# Lecture Notes: Designing a Minibinder Against a DUF493 Domain-Containing Protein

The target is a DUF493 domain-containing protein from a Bacteriovoracaceae bacterium; the sequence below may be one domain of it. Structures and binding effects alike are computed from models, and no experiment has tested them.

Target sequence: MAYFLYTKSPRIEYPCTWVYKLFGKSQDAIRGAVALIAAGRHYTLKPSRSSRNNRYHCMNLELRVMSDEDRRGLSDALGAHEEILLVL

Starting binder sequence: QADEKIEIFELIAQVVDDESLSEFAPEARRFIRFLLRQIRSGVRDPNAEEYLRAALAYLKSFLRSQDEGDGGTGWSAESALRLINFFLSLLSQ

Co-folded model of the target and the binder:
């Protein structure tokens, strides 16, 4: 199991387009969170899949990230928002 | 409730399986699938839940010790820790 976490991966060349998968209970709440956290940035935010009883939703946030710090900072801010249950 | 836990796990599994995740390392996808299988088993078998919780706590501790020495993986230990913490939170409900 731990071996899979240590297998070498390609280095990320910046700037690049990154896609975050955002999970939450409300698409509108996710949109509001992204508008706040990514204010002033160009991004696309599109619905993806929803759960069988529509209790949960995934949305794809696509935007340009400039560095490891930028990418991780966005991930942390999104994941800290109360309306976003999980960021992948 | 168990049905709600299963519903979010199903959604995560669908996204991981069906969507292009080329930005995630293949190792991260395999790890996510492994965790989802373990969590579905633990939700359905109370004895397995305690084992899963202990295994996740151990893996969390192991990943933190590795991050101090080397942060250069593609799907970072940080992202794995976030997912592990999310699953531990769901199991606590």
């Amino acid at each position: 199991m731990a071996y899979f976490l240590y297998t070498k991966s390609p280095r990320i060349e910046y700037p690049c387009t990154w896609v975050y998968k955002l999970f939450g209970k409300s698409q509108d709440a996710i949109r509001g969170a992204v508008a706040l956290i990514a204010a002033g940035r160009h991004y696309t935010l599109k619905p993806s899949r929803s759960s069988r009883n529509n209790r949960y939703h995934c949305m794809n946030l696509e935007l340009r990230v400039m560095s490891d710090e930028d990418r991780r900072g966005l991930s942390d801010a999104l994941g800290a928002h109360e309306e976003i249950l999980l960021v992948l | 409730q168990a049905d709600e836990k299963i519903e979010i796990f199903e959604l995560i599994a669908q996204v991981v399986d069906d969507e292009s995740l080329s930005e995630f390392a293949p190792e991260a996808r395999r790890f996510i699938r492994f965790l989802l299988r373990q969590i579905r088993s633990g939700v359905r078998d109370p004895n397995a839940e305690e084992y899963l919780r202990a295994a996740l706590a151990y893996l969390k501790s192991f990943l933190r010790s590795q991050d101090e020495g080397d942060g250069g993986t593609g799907w970072s230990a940080e992202s794995a820790l976030r997912l592990i913490n999310f699953f531990l939170s769901l199991l606590s409900q």

The binder is a 93-residue bundle of four helices. Helix 1 lies along a basic stretch of the target. Its acidic residues Glu4, Glu7, Glu10, Asp18 and Glu19 face the target's Arg55, Arg52, Arg49 and Lys21, while its greasy residues Leu11, Ile12 and Val15 cover Phe23 and neighboring strand residues. Helices 2 and 3 sit over the target's first residues, including Phe4, Leu5 and Tyr6. Helix 4 runs beside the target's last strand, where Phe86 meets Leu85 and Leu86. Each trial below is compared with the baseline, the best design so far; only replacements that improve on it are carried forward.

Trial 1 is G72S/S79K, in the loop before helix 4 and in helix 4 itself. With G72S/S79K introduced, the predicted affinity of the binder for the target rises, and both replacements join the baseline. Neither Gly72 nor Ser72 touches the target steadily. Ser79 has no steady contact either, but Lys79 lies against the target's Leu88 and its side chain hydrogen-bonds to that residue's backbone. Elsewhere, Trp75 gains Ile12 and Glu78 gains Arg72. The longer lysine probably helps by reaching the strand, though the pair is untested apart.

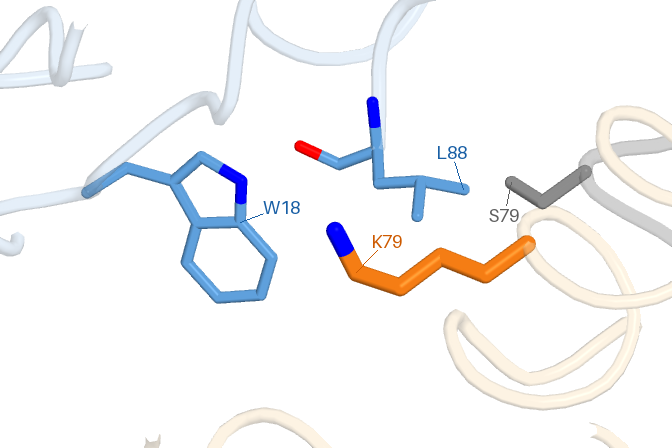
Close-up of S79K with the old side chain in gray, the new one in orange and the target's Trp18 and Leu88 in blue. Here and below, any dashes link polar atoms that lie close in one sampled model; the text counts only contacts that most of the models share.

Trial 2 is E7K/F31Y, in helices 1 and 2. My guess, from the model, is that E7K/F31Y weakens binding severely; the baseline stays. Glu7 hydrogen-bonds to the target's Ser51 and Asn53 and forms a salt bridge with Arg55, while Phe31 rests on Phe4. The model offers no reliable placement for either new side chain. A likely reason is charge: lysine is positive, and so is Arg55. The phenol of Tyr31 may also matter, and the trial cannot separate the two.

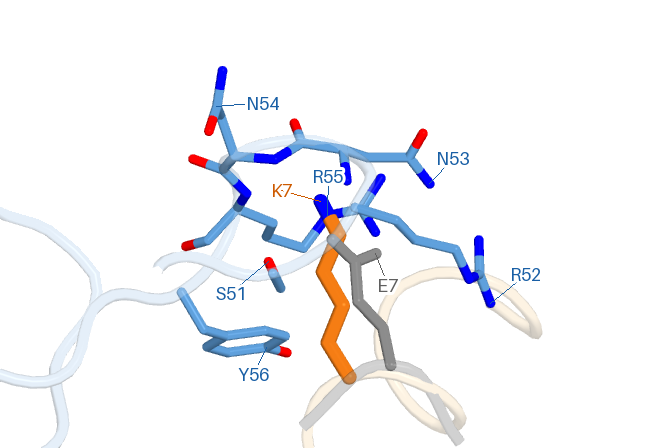
Close-up of E7K, with the variant laid onto the earlier design's pose, near target residues Ser51 to Tyr56.

Trial 3 is E27L/L83Y, in helices 2 and 4. The model says E27L/L83Y weakens the interface with the target, so the baseline is kept. On contacts alone this is surprising. Glu27 touches only Phe4, whereas Leu27 reaches Phe4, Leu5 and Tyr6; Leu83 grazes Leu86, whereas Tyr83 lies firmly against Leu88. The one listed loss is distant, as the binder's Asp18 comes away from Arg49. That may contribute, but the local contacts do not explain the result.

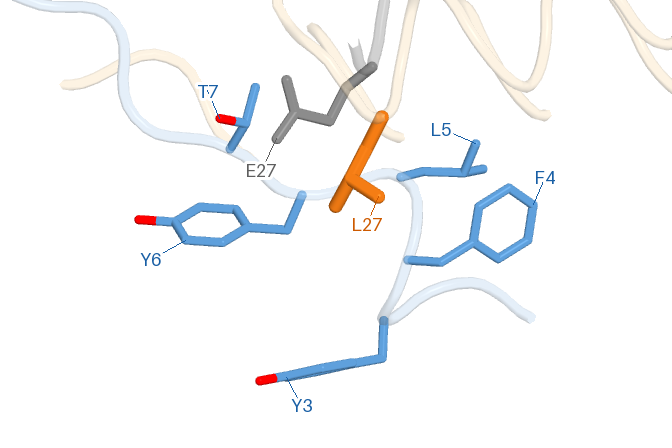
Close-up of E27L with the target's Tyr3, Phe4, Leu5, Tyr6 and Thr7.

Trial 4 is L59I/L83R, in helices 3 and 4. With L59I/L83R introduced, the predicted affinity of the binder for the target falls, and neither replacement is kept. Leu59 touches the target's Leu5, and Ile59 has no steady contact. Arg83 does rest on Leu86, more firmly than Leu83 did. The whole pose shifts, however: Trp75 leaves Ile12 and Trp18, and Glu27 trades Phe4 for a salt bridge with Arg71. The lost tryptophan contacts are a plausible cause, with the blame shared between two replacements.

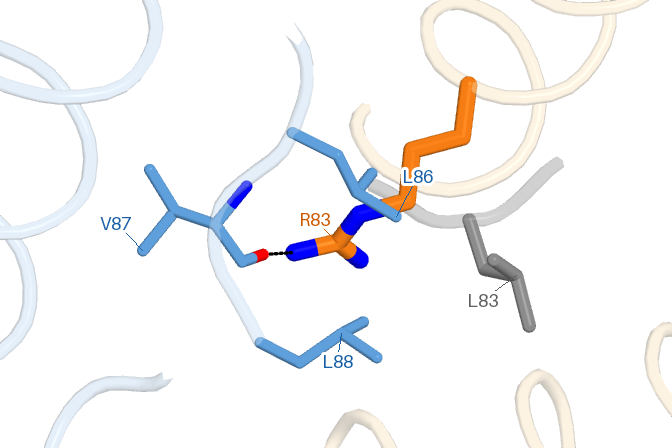
Close-up of L83R with the target's Leu86, Val87 and Leu88.

Trial 5 is D3H/L83D, near the start of helix 1 and in helix 4. My guess, again from the model, is that D3H/L83D weakens binding by a wide margin; the baseline stands. Asp3 forms a salt bridge with the target's Arg52, and Leu83 sits by Leu86. Neither His3 nor Asp83 receives a dependable position in the model. One inference covers both sites: a negative charge disappears beside an arginine, and another appears beside a greasy strand. Which matters more is unknown.

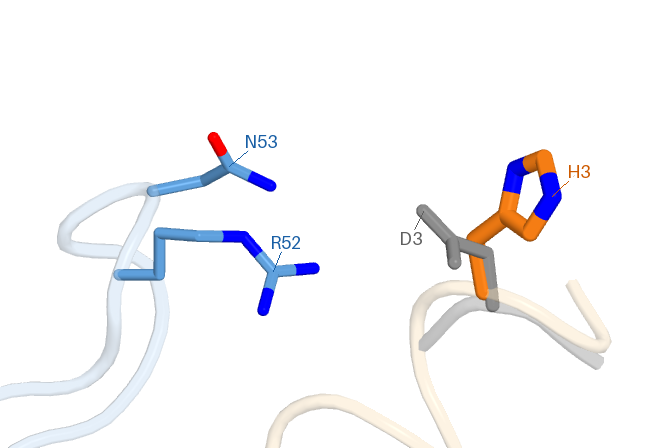
Close-up of D3H with the target's Arg52 and Asn53.

Trial 6 is D3E/D70A, in helix 1 and in the loop between helices 3 and 4. The model says D3E/D70A leaves the interface with the target about as strong as before, so the baseline is unchanged. Glu3 keeps the negative charge but makes only marginal contact with Arg52, where Asp3 had a salt bridge. Position 70 has no steady target contact with either residue. Arg82 gains a contact with Ser75. Perhaps the salt bridge at position 3 counts for little, or perhaps something offsets its loss.

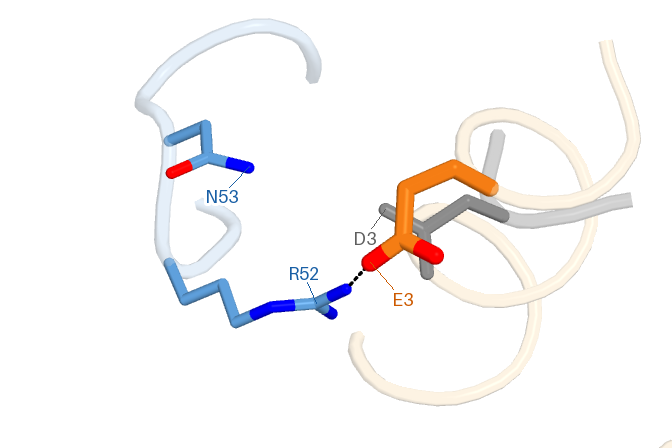
Close-up of D3E with the target's Arg52 and Asn53.

Trial 7 is I32V/D70T, in helix 2 and in the same loop. With I32V/D70T introduced, the predicted affinity of the binder for the target rises, and both replacements enter the baseline. None of the four side chains, old or new, has a steady target contact in this comparison. The only listed gain is Arg82 against the target's Ser75, and that same gain came with no improvement in trial 6. The contacts therefore leave this result unexplained.

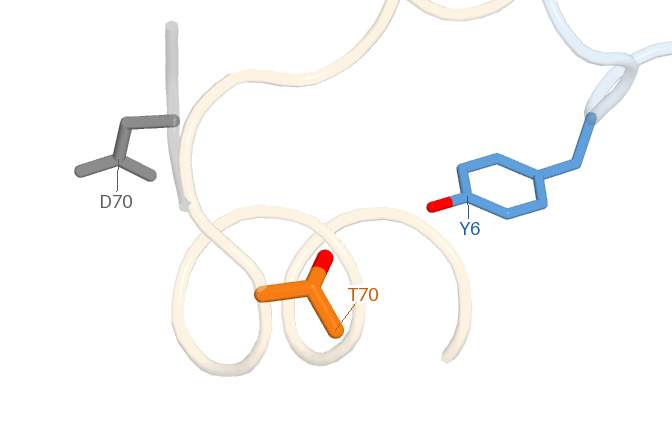
Close-up of D70T, with the old binder laid onto the new pose, beside the target's Tyr6.

Trial 8 is L11R/A80S, in helices 1 and 4. My guess, following the model, is that L11R/A80S weakens binding drastically, and the baseline is kept. Leu11 sits in the middle of the helix 1 contact, against the target's Phe23, Arg49, Ser50, Ser51, Tyr56 and His57. Ala80 only grazes Leu5. The model cannot place either replacement with confidence. An arginine at position 11 probably suffers from bringing positive charge to a site that already holds Arg49, although A80S is not cleared.

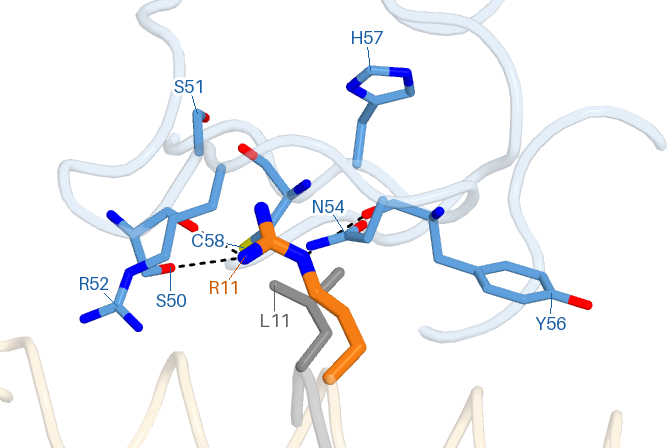
Close-up of L11R with the target's Ser50, Ser51, Arg52, Asn54, Tyr56, His57 and Cys58.

Trial 9 is L11M/F24L, in helix 1 and in the loop after it. The model says L11M/F24L weakens the interface with the target, and the baseline remains. Met11 touches the same six target residues as Leu11. Phe24, by contrast, lies against Lys21 and Leu88, and Leu24 holds neither steadily. The smaller, non-aromatic side chain at position 24 is the likelier culprit on contacts, but methionine was never tested alone.

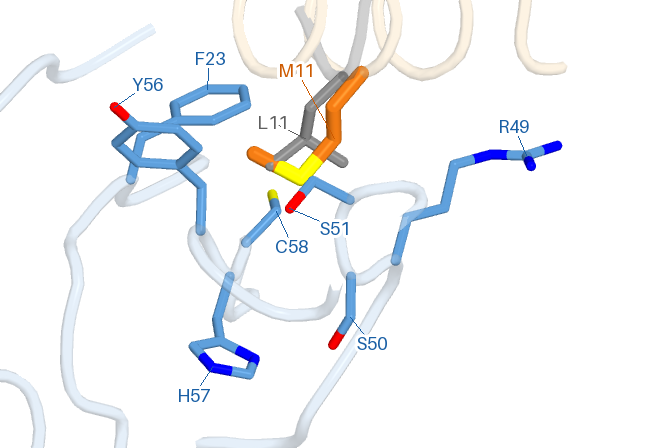
Close-up of L11M with the target's Phe23, Arg49, Ser50, Ser51, Tyr56, His57 and Cys58.

Trial 10 is D67K/R82A, in helices 3 and 4. With D67K/R82A introduced, the predicted affinity of the binder for the target rises, and both replacements are carried forward. Arg82 has a hydrogen bond to the target's Ser75 and a salt bridge with Asp76; Ala82 gives up both and only brushes Leu86 and Val87. Neither Asp67 nor Lys67 has a steady contact here. The listed contacts point the other way from the outcome, a reminder that counting polar contacts is not enough.

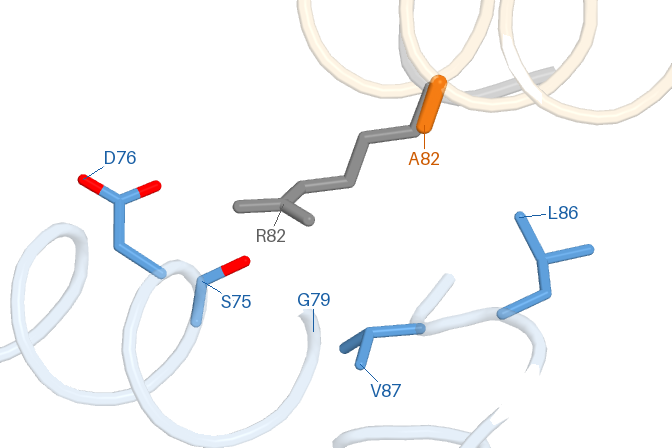
Close-up of R82A with the target's Ser75, Asp76, Gly79, Leu86 and Val87.

Trial 11 is G69E/I84E, in the loop after helix 3 and in helix 4. My guess, on the model's evidence, is that G69E/I84E weakens binding heavily; the baseline stays. Glu69 grazes the target's Lys8, where Gly69 had nothing steady. Position 84 lacks a steady target contact before and after, yet the pose shifts. Swapping greasy isoleucine for a charged residue may disturb the binder itself, but the contacts do not show this.

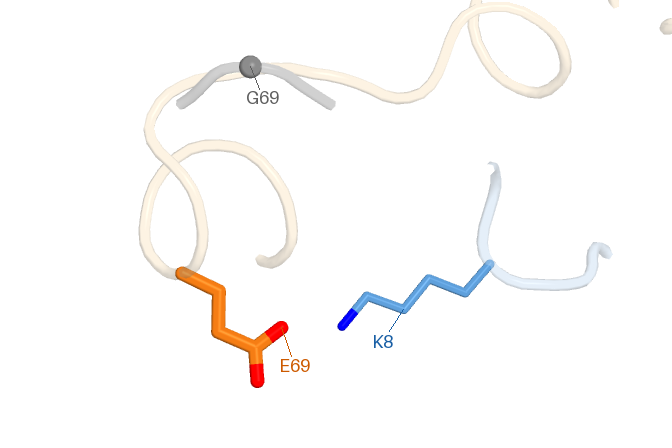
Close-up of G69E, with the old binder laid onto the new pose, beside the target's Lys8.

Trial 12 is Q14E/F34E, in helices 1 and 2. The model says Q14E/F34E strengthens the interface with the target, and both replacements join the baseline. Gln14 only skims Arg49 and Ser50, whereas Glu14 rests on Arg49 and forms a salt bridge with it. Asp18 and Glu19 also gain contacts with Arg49, and Phe31 gains Ala2. Position 34 has no steady target contact either way. The new negative charge beside Arg49 is the natural explanation, though F34E comes with it.

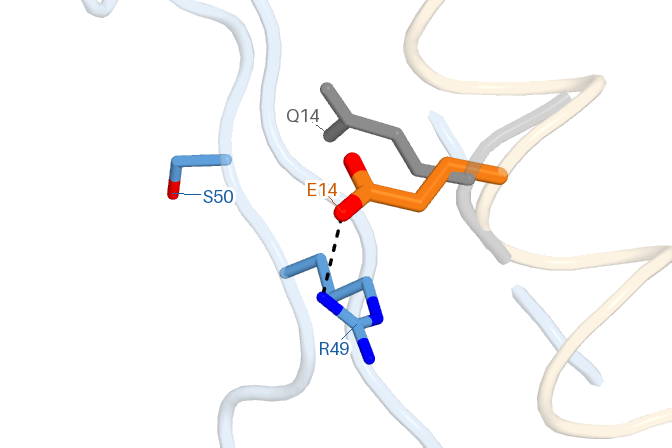
Close-up of Q14E with the target's Arg49 and Ser50.

Trial 13 is I8L/L83I, in helices 1 and 4. With I8L/L83I introduced, the predicted affinity of the binder for the target falls sharply, and the baseline is kept. Both sites hold their partners: position 8 stays on Tyr56 and position 83 on Leu88. The changes lie elsewhere. Glu14 loses Arg49, Glu19 loses its salt bridge with Lys21, and Glu7 gains Arg52. Lost charge pairing is a reasonable inference, but the trial does not say which replacement causes it.

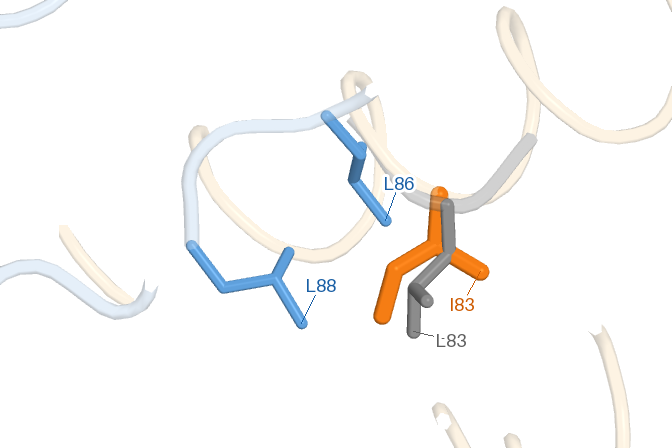
Close-up of L83I with the target's Leu86 and Leu88.

Trial 14 is I8L/G74A, in helix 1 and in the loop before helix 4. My guess, as the model has it, is that I8L/G74A weakens binding greatly; nothing is carried forward. Leu8 again keeps Tyr56. Gly74 grazes Leu5, Tyr6 and Ser9, and Ala74 has no steady contact. Glu14 no longer rests on Arg49, Leu63 loses a backbone hydrogen bond to Tyr6, and Lys67 comes off Tyr6. These losses fit a weaker interface without identifying their source.

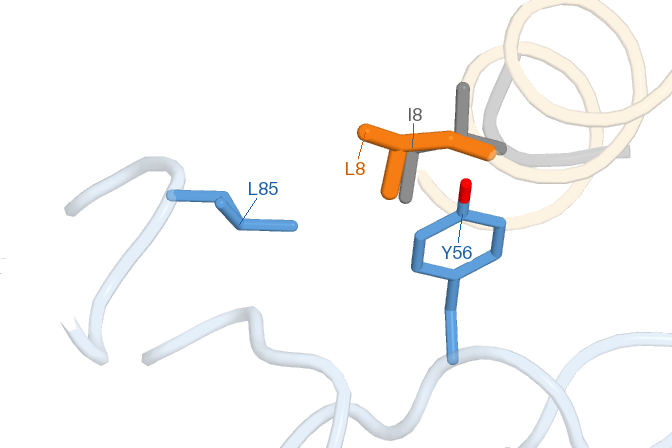
Close-up of I8L with the target's Tyr56 and Leu85.

Trial 15 is L11E/A77L, in helices 1 and 4. The model says L11E/A77L weakens the interface with the target by a large margin, so the baseline stands. Glu11 finds polar partners, with hydrogen bonds to Ser51 and Asn53 and a salt bridge with Arg55, but the pose shifts and Phe23 is no longer covered from this position. Glu4 comes off Arg55, and Glu7 loses Ser51. Leu77 drops Ala77's contacts with Leu5 and Tyr6. New charge pairs probably do not repay the lost greasy contact.

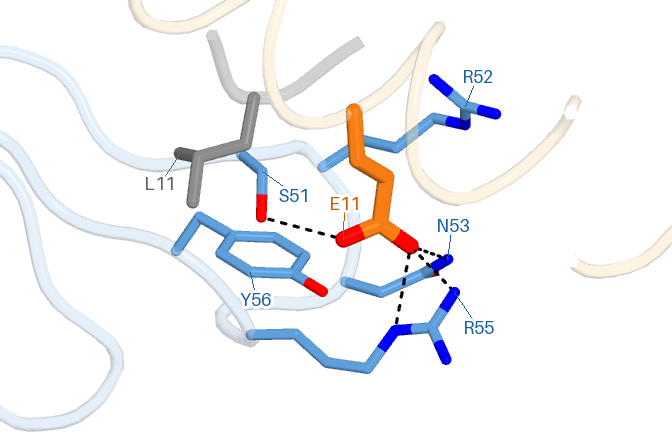
Close-up of L11E, with the old binder laid onto the new pose, near the target's Ser51, Arg52, Asn53, Arg55 and Tyr56.

Trial 16 is E4A/E68Q, in helix 1 and in the loop after helix 3. With E4A/E68Q introduced, the predicted affinity of the binder for the target drops steeply, and the baseline stays. Ala4 still touches Arg55, as Glu4 does, but without a negative charge to offer it. Position 68 has no steady contact in either form. The pose shifts, and Asp18 and Glu19 lose contacts with Arg49. The missing charge at position 4 is a sensible suspect.

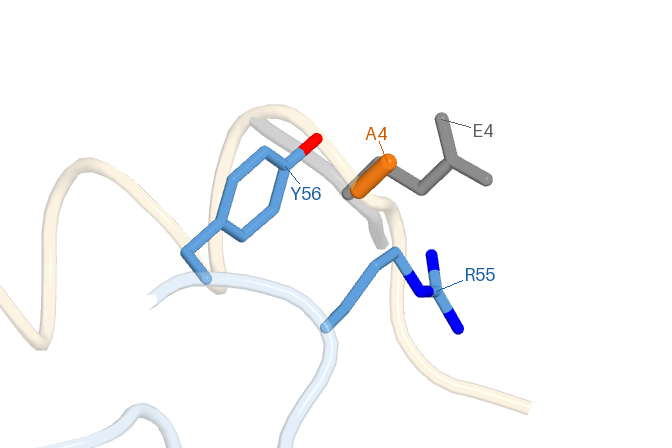
Close-up of E4A with the target's Arg55 and Tyr56.

Trial 17 is I8L/L59V, in helices 1 and 3. My guess, from the modelled complex, is that I8L/L59V weakens binding strongly; the baseline is kept. Leu8 remains on Tyr56, and Val59 merely grazes Leu5. With the shifted pose, Glu7 and Glu10 gain Arg52, while Glu14 loses Arg49 and Phe31 loses Ala2. Leucine and isoleucine are equally greasy, so shape is the only plain difference at position 8, and its role here is uncertain.

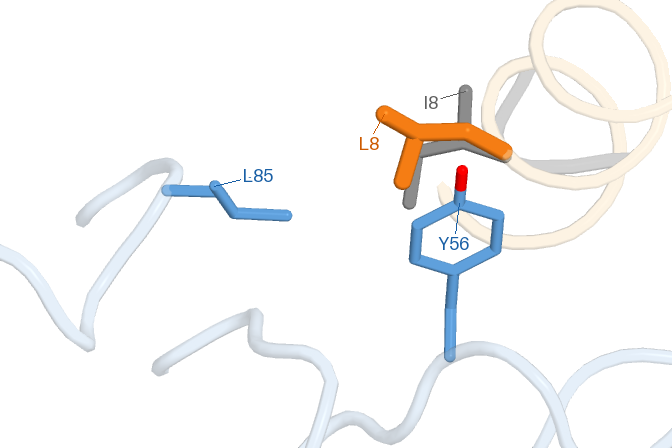
Close-up of I8L in I8L/L59V with the target's Tyr56 and Leu85.

Trial 18 is E4A/V16L, both in helix 1. The model says E4A/V16L weakens the interface with the target markedly, and the baseline is unchanged. Ala4 touches Arg55 once more, and position 16 grazes Leu88 with either residue. Glu14 and Glu19 lose their salt bridges with Arg49, while Ala80 gains Leu5. As in trial 16, the loss of negative charge near Arg55 fits the outcome, though each time a second replacement is present.

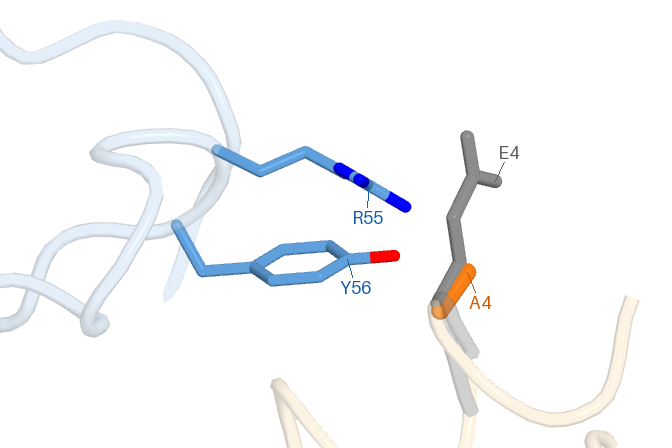
Close-up of E4A in E4A/V16L with the target's Arg55 and Tyr56.

The best design is therefore the baseline set in trial 12. It carries G72S/S79K, I32V/D70T, D67K/R82A and Q14E/F34E, and it is predicted to bind far better than the starting design.

Final binder sequence: QADEKIEIFELIAEVVDDESLSEFAPEARRFVRELLRQIRSGVRDPNAEEYLRAALAYLKSFLRSQKEGTGSTGWSAEKALALINFFLSLLSQ

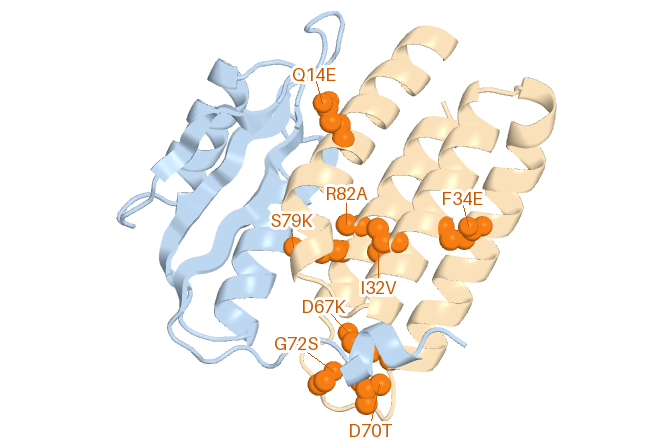
The whole final complex, with the target in pale blue, the binder in pale orange and the side chains that differ from the start shown as orange spheres.

What does this target want from a binder? The predictions favor an acidic face on helix 1. Glu4, Glu7, Glu10, Glu14, Asp18 and Glu19 meet the target's Arg55, Arg52, Arg49 and Lys21. Removing the charge at position 4 goes with a large predicted loss in both trials, and reversing it at position 7 does so once. Position 3 is more forgiving: glutamate in place of aspartate leaves the prediction unchanged.

Between those acids, the predictions favor greasy side chains. Leu11 covers Phe23 and Tyr56; arginine and glutamate there accompany large losses, and methionine a smaller one that may belong to F24L. Ile8 rests on Tyr56, and leucine in its place goes with a large loss all three times, always alongside another replacement. That pattern favors isoleucine, for reasons the contacts do not show.

On helix 4, Lys79 and Leu83 meet Leu88, and Phe86 covers Leu85 and Leu86. Tyrosine, arginine, aspartate and isoleucine at position 83 all accompany weaker predictions, so leucine is the safer choice, though never tested alone. Trp75, set among Ser9, Pro10, Ile12 and Trp18, is worth preserving, as is Phe31 against Ala2, Phe4 and Leu5.

The predictions advise against positive charge near the target's arginines, and they give reason for caution about charge at position 84 and about altering Gly74. Above all, contacts alone are an incomplete guide: some replacements gain them and fare worse, and R82A sheds them in a pair that fares better.